Substitutions in a nanobody directed at a DUF1311 domain-containing protein

The starting design is a 114-residue nanobody modelled with all three CDR loops against helices and loops of its target, a DUF1311 domain-containing protein from Euryhalocaulis. All structures and binding outcomes here are computed, not measured.

Target sequence: MIEILALVLLIGGESQSGYDTLKTPSGADRTALADCLSAAREEGDAWQSCAGVVSDPCMDKPEGYTTVGMVACQARETALWDGYLNAWYRDARAALPGKTADDLRDVQRYWIEYRDAKCALPYAVFEGGTMAQPVAAGCMLEETASRALDLAGIVEMAGGDVEF

Starting nanobody sequence: QVQLVESGGGLVQVGGSLRLSCVVSGSTRAILSMGWYRQAPGKRREMVADILPDGSAEYAGSVKGRFTISRDNAKKTSYLQMNNVKPEDTGVYYCRLIARSTYWGQGTQVTVSS

Structure prediction before any mutation:
């Protein structure tokens, strides 16, 4: 009885997925993106050029070569952009008059519907081929990064500061 | 910018073999897929083969068992080995790259003669 429980705990400990680890951004990843954005701002470069700064090196590693790995690597960076998106959305709403803040909420709902519809298209285009997943994940990364930066622009137009 | 250059096309006898190459030059985002498509006169362009960075590949049913796609990640190159070619394999063969965007080569002619 006791030995069976110990064996179950050991097997349970081994069920942790490499996918879950690979898709989770580290503190170093957060710093790499923040540093890229800071440098782009200082040099007058397009901030969108920082999309890929985490996902591309991740996909250059053996664990990132598989379909699941490519999805995980792109999700890893998307999580960082989602963090910026949500923070800058909150900042933009706080800096805008109530009616304009409500309009921004409506725009954000439309963007979510647009993003989900657009990034589902690869599944139809590839008709169930293995390329649909990595392409859809790349769509999510690019859309999330682009929208986060649009929201940063709105914060600035409203007189706020954009922090990385 | 990104350029895809196909080579290795030409005339091949029925039942013969030919090897196509596609070299990617220029700076790209991470490459998700490399592939080969073909177009015969009067027909739409069709998928021939796709390959992922881990070497896993997919083939059109008409070429499965006869054609083999491979890639060299370090050289950013894909290869299409065409064995036991048939008259219906005649067409222009295009390299396709999927990264942040989709890129196409200019194509290379393959002509299967009897």

Numbering is sequential along each chain. In the binder's CDR1, Arg29 forms salt bridges with target Asp56 and Glu142, the Ala30 backbone hydrogen-bonds to target Asp56, and Leu32 and Ser33 lie against a methionine-rich patch. CDR2 meets the same patch and the target's Tyr65 loop. In CDR3, Ile98 rests on target Phe126 and Arg100 pairs with target Glu142. This design is the first baseline, and only a candidate predicted to improve on the baseline replaces it.

With methionine in place of binder Leu32, the complex is predicted to form more readily. Both side chains touch target Met59, Met70 and Pro134, but methionine exchanges Val135 for Met131, which binder Leu52 releases. A flexible, unbranched chain may fit this nonpolar patch more closely. Met32 enters the baseline.

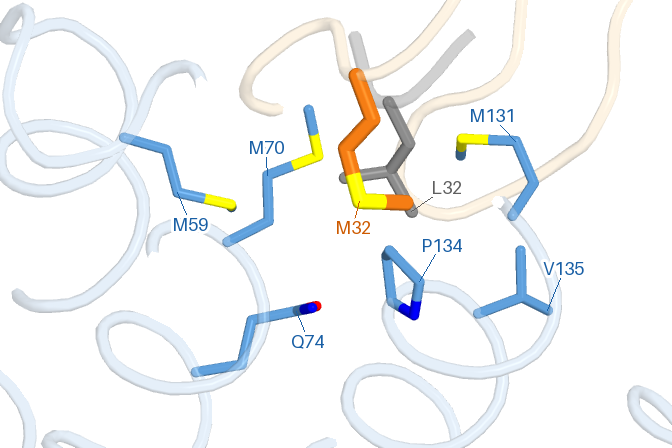
Methionine (new, orange) in place of binder Leu32 (old, gray), with target residues including Met59, Met70 and Met131 in blue. Only one of the repeated predictions is pictured each time, with dashes for its possible hydrogen bonds; the discussion ignores those that don't recur across predictions.

Histidine in place of binder Arg29, with aspartate in place of Ser101, gives what is predicted to be a better binder. His29 hydrogen-bonds to target Asp56, giving up arginine's salt bridges and its bond to the target Ala51 backbone. Binder Arg100 takes over that bond, perhaps because two arginines no longer compete for one site. Position 101 has no consistent contact before or after, but neither substitution can be credited alone. Both are carried forward.

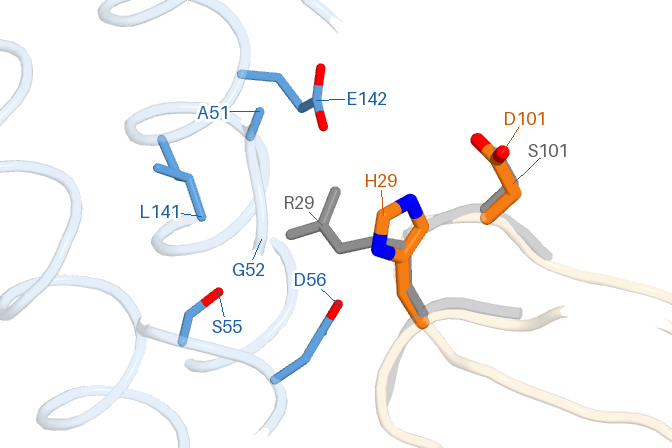
Histidine in place of Arg29 and aspartate in place of Ser101, with target Ala51, Asp56 and Glu142.

For the candidate with asparagine in place of binder Ile98, computed binding is far weaker than the baseline's. Isoleucine lies against target Phe126 and Met131, whereas the candidate cannot be placed reliably. A polar amide probably suits these nonpolar partners poorly.

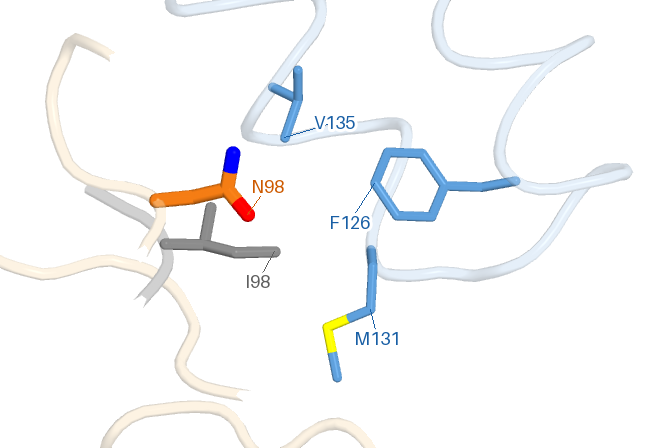
Asparagine in place of Ile98, with target Phe126, Met131 and Val135.

Valine in place of binder Arg100 is expected to weaken the complex greatly. Arginine reaches both the Ala51 backbone and the Glu142 carboxylate of the target, and with valine no dependable binding geometry emerges. A short, uncharged side chain presumably cannot replace those polar interactions.

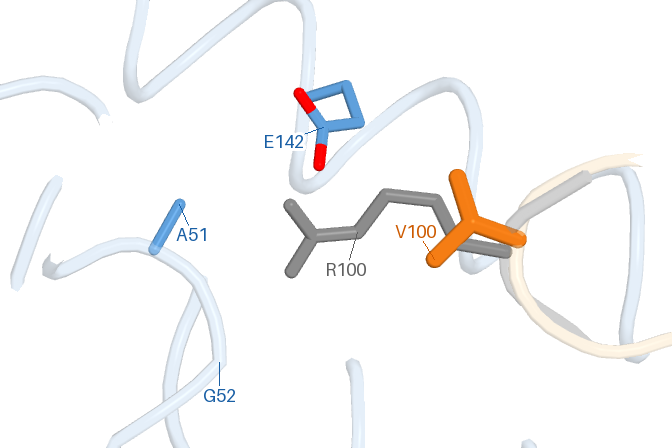
Valine in place of Arg100, laid onto the earlier design's pose, with target Ala51, Gly52 and Glu142.

A binder with tyrosine in place of His29, proline in place of Ala30 and tyrosine in place of Pro53 is predicted to be far weaker than the baseline. Its position on the target is uncertain. Proline lacks the backbone NH with which Ala30 probably bonds to target Asp56, but the tyrosines could also disturb the contacts with target Asp56, Tyr65 and Met70.

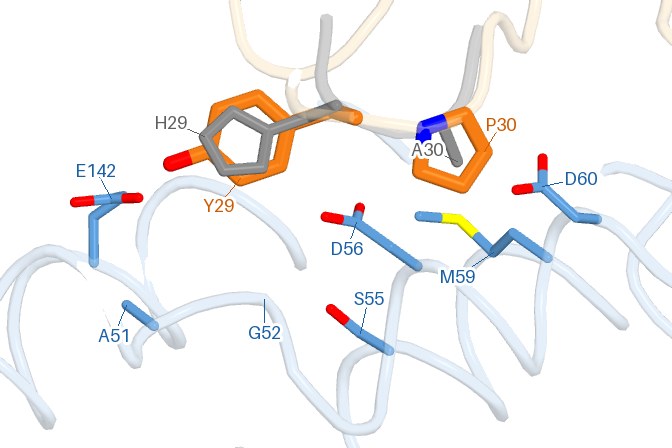
Proline in place of Ala30 and tyrosine in place of His29, laid onto the earlier pose, with target Asp56 and Met59.

If the binder takes phenylalanine in place of Met32 and methionine in place of Leu52, the complex is expected to form much less readily. Both original residues touch target Met70, and the candidate finds no convincing placement. A rigid ring may crowd the methionine-rich patch, although this pair does not separate the two effects.

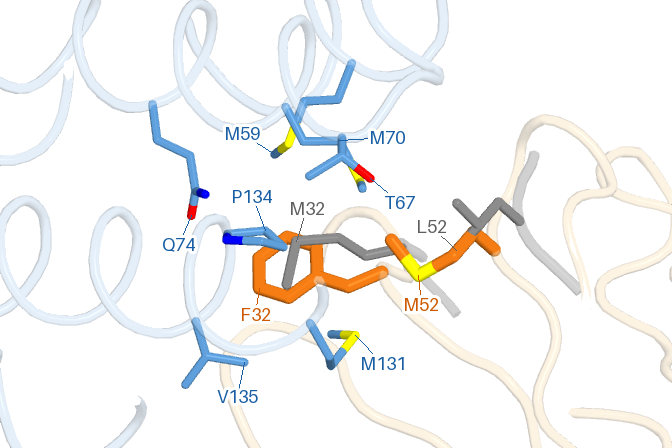
Phenylalanine in place of Met32 and methionine in place of Leu52, with target Met59, Met70 and Met131.

Threonine in place of both Pro53 and Asp54, with glutamate in place of Arg100, yields a far worse binder by prediction. The baseline uses these positions to engage target Tyr65, Met70, Ala51 and Glu142, while the new contacts cannot be established. Repulsion between binder Glu100 and target Glu142 is one plausible contributor.

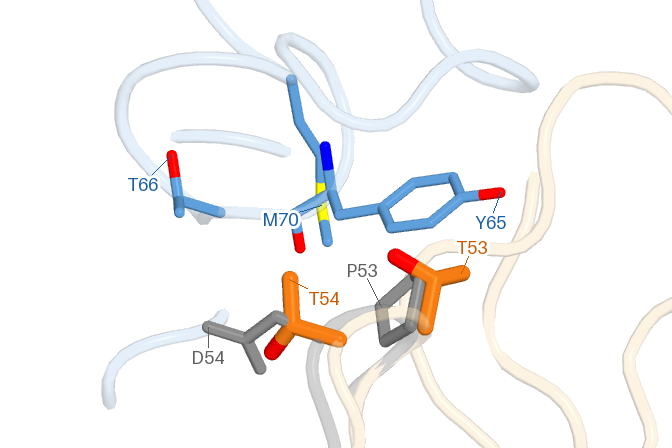
Threonines in place of Pro53 and Asp54, laid onto the earlier pose, with target Tyr65, Thr66 and Met70.

With leucine in place of binder Ser33, modelled binding falls far below the baseline's. Leucine keeps target Met131 and adds Phe126, and further contacts appear nearby. However, binder Met32 loses target Met59 and Met131, and binder Ala30 loses its packing against target Asp56. The added bulk seems to unsettle its CDR1 neighbours in this background.

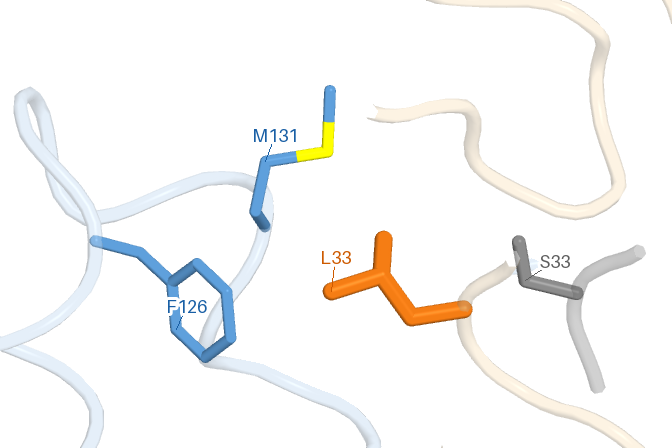
Leucine in place of Ser33, with target Phe126 and Met131.

Arginine in place of binder His29, together with leucine in place of Met32, is expected to weaken the complex. Arg29 regains its salt bridges and takes target Ala51 back from binder Arg100, while Leu32 touches target Val135 instead of Met131 and Pro134. Only Asp101 distinguishes this candidate from the start, so it alone does not account for the baseline's advantage.

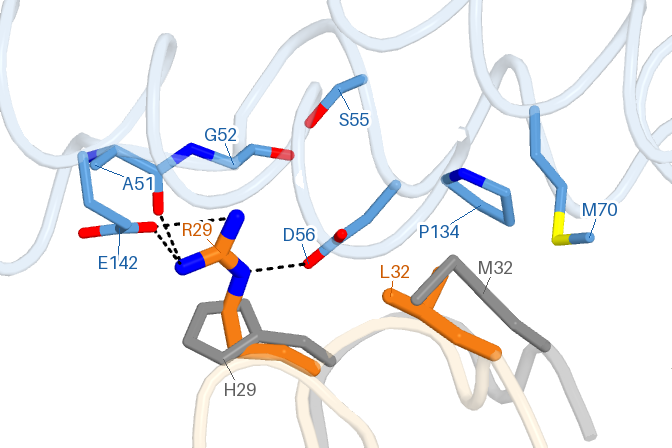
Leucine in place of Met32 and arginine in place of His29, with target Ala51, Asp56, Met70 and Glu142.

The candidate with serine in place of Pro53 is computed to be a much weaker binder than the baseline. The proline ring sits against target Tyr65 and Met70, and without it the binding mode is unresolved. Serine offers less nonpolar surface and may also loosen CDR2.

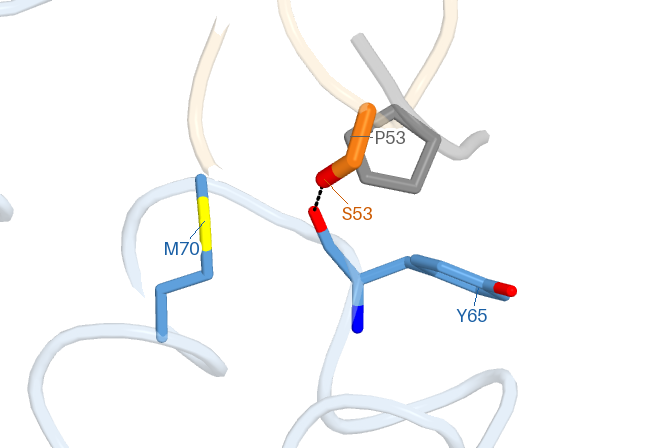
Serine in place of Pro53, with target Tyr65 and Met70.

If the binder carries lysine in place of Thr28, leucine in place of Ser33 and asparagine in place of Asp54, the complex is predicted to form more readily. Lys28 grazes target Asp56, where threonine had no consistent contact. Leu33 and Asn54 keep their predecessors' target partners, Met131 and Tyr65, and binder Leu52 gains target Thr67. Since Leu33 alone fares badly, its effect appears to depend on its companions. A more positive binder may suit this acidic target, but the contacts do not settle the cause. All three substitutions join the baseline.

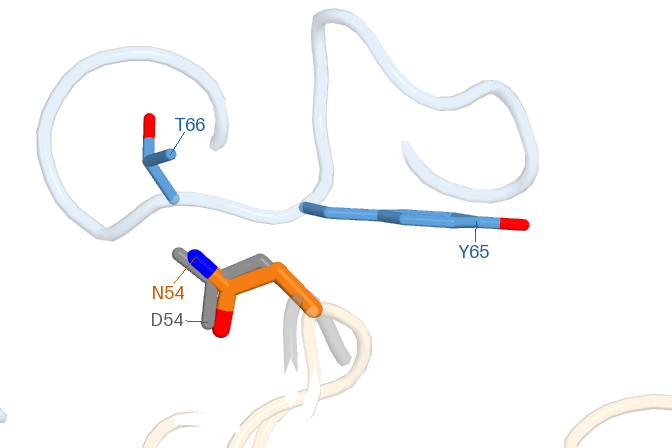
Asparagine in place of Asp54, with target Tyr65 and Thr66.

Glutamate in place of Leu33 and isoleucine in place of Leu52 make a far worse predicted binder. The leucines touch target Met131 and Thr67, respectively, and their replacement leaves no trustworthy model of the complex. Either a charge beside the nonpolar patch or altered branching in CDR2 could be responsible.

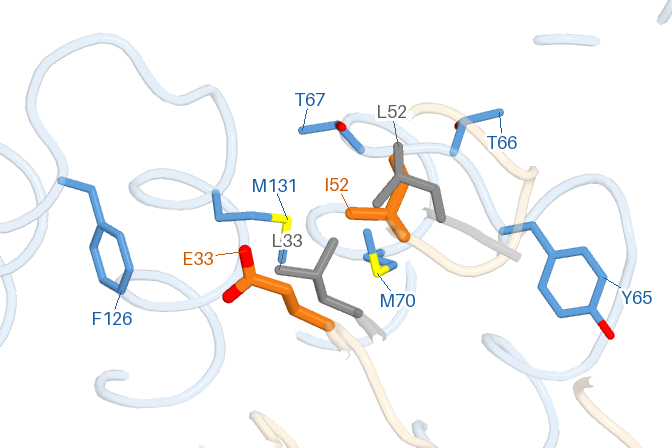
Isoleucine in place of Leu52 and glutamate in place of Leu33, with target Thr67, Phe126 and Met131.

For methionine in place of binder Arg100, predicted binding is much weaker than the baseline's. Methionine still lies against target Glu142, but the salt bridge and the contacts with target Ala51 disappear. Length without a charged tip appears insufficient.

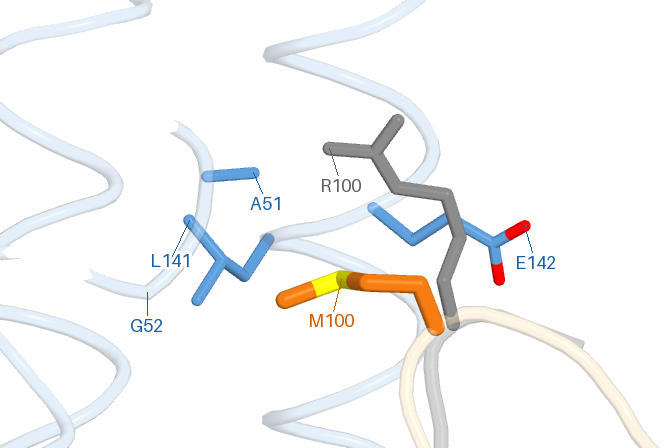
Methionine in place of Arg100, with the old binder laid onto the new pose beside target Ala51 and Glu142.

Aspartate in place of binder Ile98 is expected to weaken the complex severely. Isoleucine covers target Phe126 and Met131, while the candidate has no well-defined placement. As with asparagine, the likely cost is a polar group against a nonpolar surface, here with a charge as well.

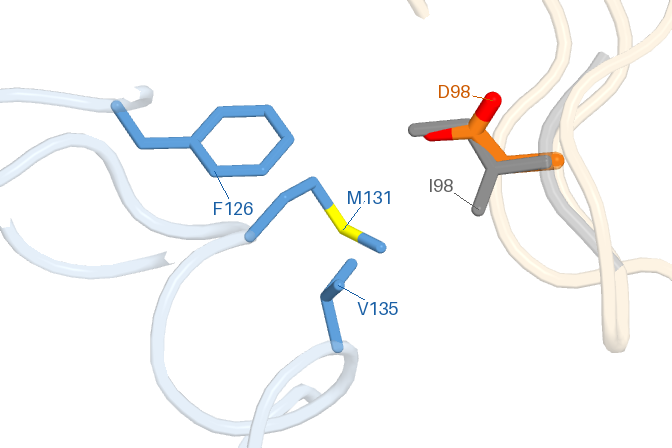
Aspartate in place of Ile98, laid onto the earlier pose, with target Phe126, Met131 and Val135.

The candidate with alanine in place of Leu52 is modelled as a far weaker binder than the baseline. Leucine rests on target Thr67, whereas alanine only brushes target Tyr65 and Met131, and binder Met32 loses Met131. Leucine's volume may support the surrounding packing.

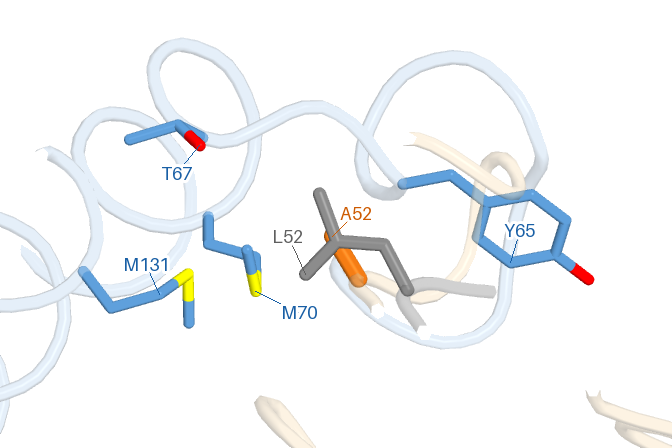
Alanine in place of Leu52, with target Tyr65, Thr67, Met70 and Met131.

With leucine in place of binder Met32, the complex is predicted to form less readily. Leucine holds target Met59 and Met70 but not Met131, which also leaves binder Ile98 and meets binder Asp50 and Leu52 instead. This agrees with the first candidate and suggests that methionine's reach matters.

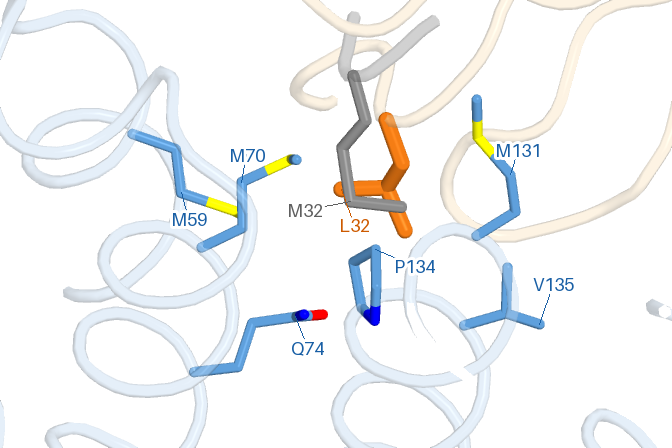
Leucine in place of Met32, with target Met59, Met70 and Met131.

Phenylalanine in place of Met32, on its own, is predicted to make a much worse binder. The ring keeps methionine's partners and adds target Gln74, Pro134 and Val135, so lost contacts do not explain the result. Shape and flexibility may matter more here than the extent of contact.

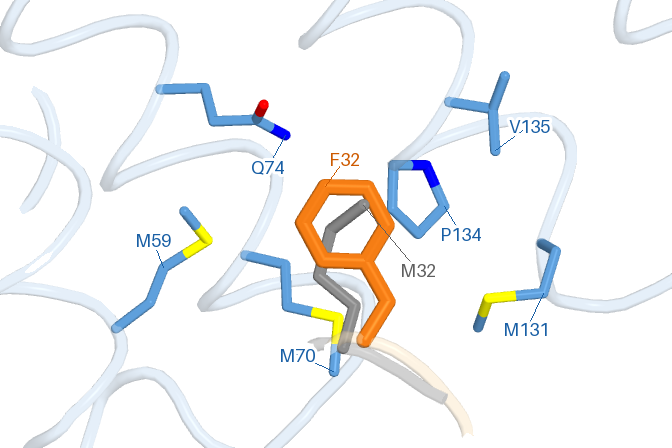
Phenylalanine in place of Met32, with target Met59, Met70, Gln74 and Met131.

For aspartate in place of binder Asn54, tyrosine in place of Arg96 and lysine in place of Arg100, computed binding is about on par with the baseline's. Asp54 keeps target Tyr65, and Tyr96 gives up a marginal contact with target Phe126. Lys100 touches target Glu142 without arginine's salt bridge or bond to target Ala51. Methionine has the same contact yet fares far worse, which suggests that positive charge matters, although the accompanying substitutions may compensate. The baseline stands.

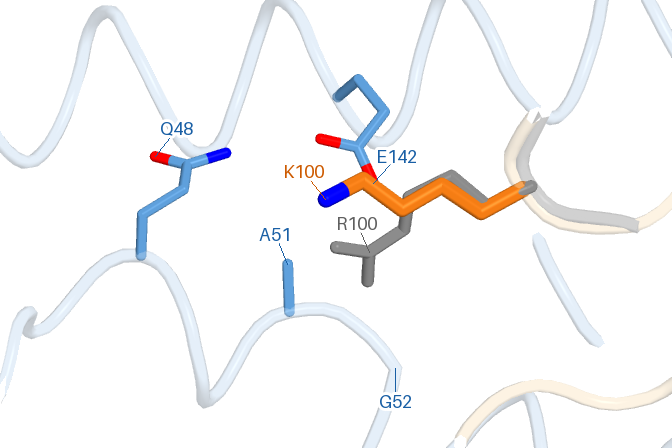
Lysine in place of Arg100, with target Gln48, Ala51, Gly52 and Glu142.

The best design overall carries Lys28, His29, Met32, Leu33, Asn54 and Asp101. It is predicted to bind far better than the starting design, with moderate confidence in the modelled interface.

Final nanobody sequence: QVQLVESGGGLVQVGGSLRLSCVVSGSKHAIMLMGWYRQAPGKRREMVADILPNGSAEYAGSVKGRFTISRDNAKKTSYLQMNNVKPEDTGVYYCRLIARDTYWGQGTQVTVSS

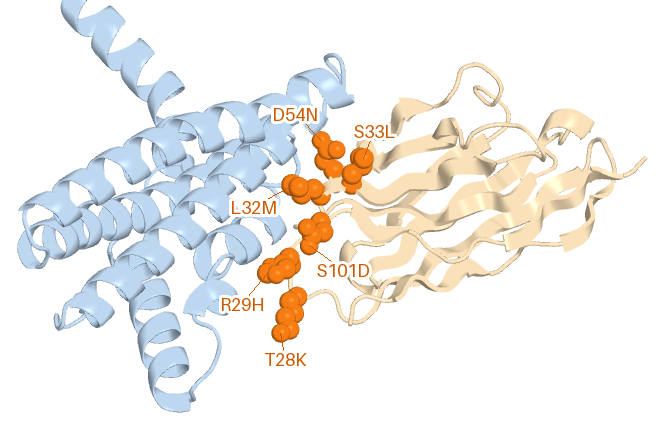
The whole final complex, with the target pale blue, the binder pale orange and side chains that differ from the start as orange spheres.

The predictions favor a binder with closely fitted nonpolar side chains at the centre of the interface. Methionine at position 32 spans target Met59, Met70 and Met131 and is preferred to leucine and especially phenylalanine. Binder Ile98 covers target Phe126 and Met131, Pro53 sits against target Tyr65 and Met70, and Leu52 supplies bulk beside target Thr67.

At the acidic edge, they favor a long, positive side chain at binder position 100 facing target Glu142, with lysine tolerated for arginine in one combination. Binder His29 and the Ala30 backbone hydrogen-bond to target Asp56. His29 with Asp101, and Lys28 with Leu33 and Asn54, are supported only as groups. The predictions argue against polar residues at binder position 98, uncharged residues at 100, alanine at 52, serine at 53 and leucine at 33 introduced alone, and against assuming that more contacts mean a better fit.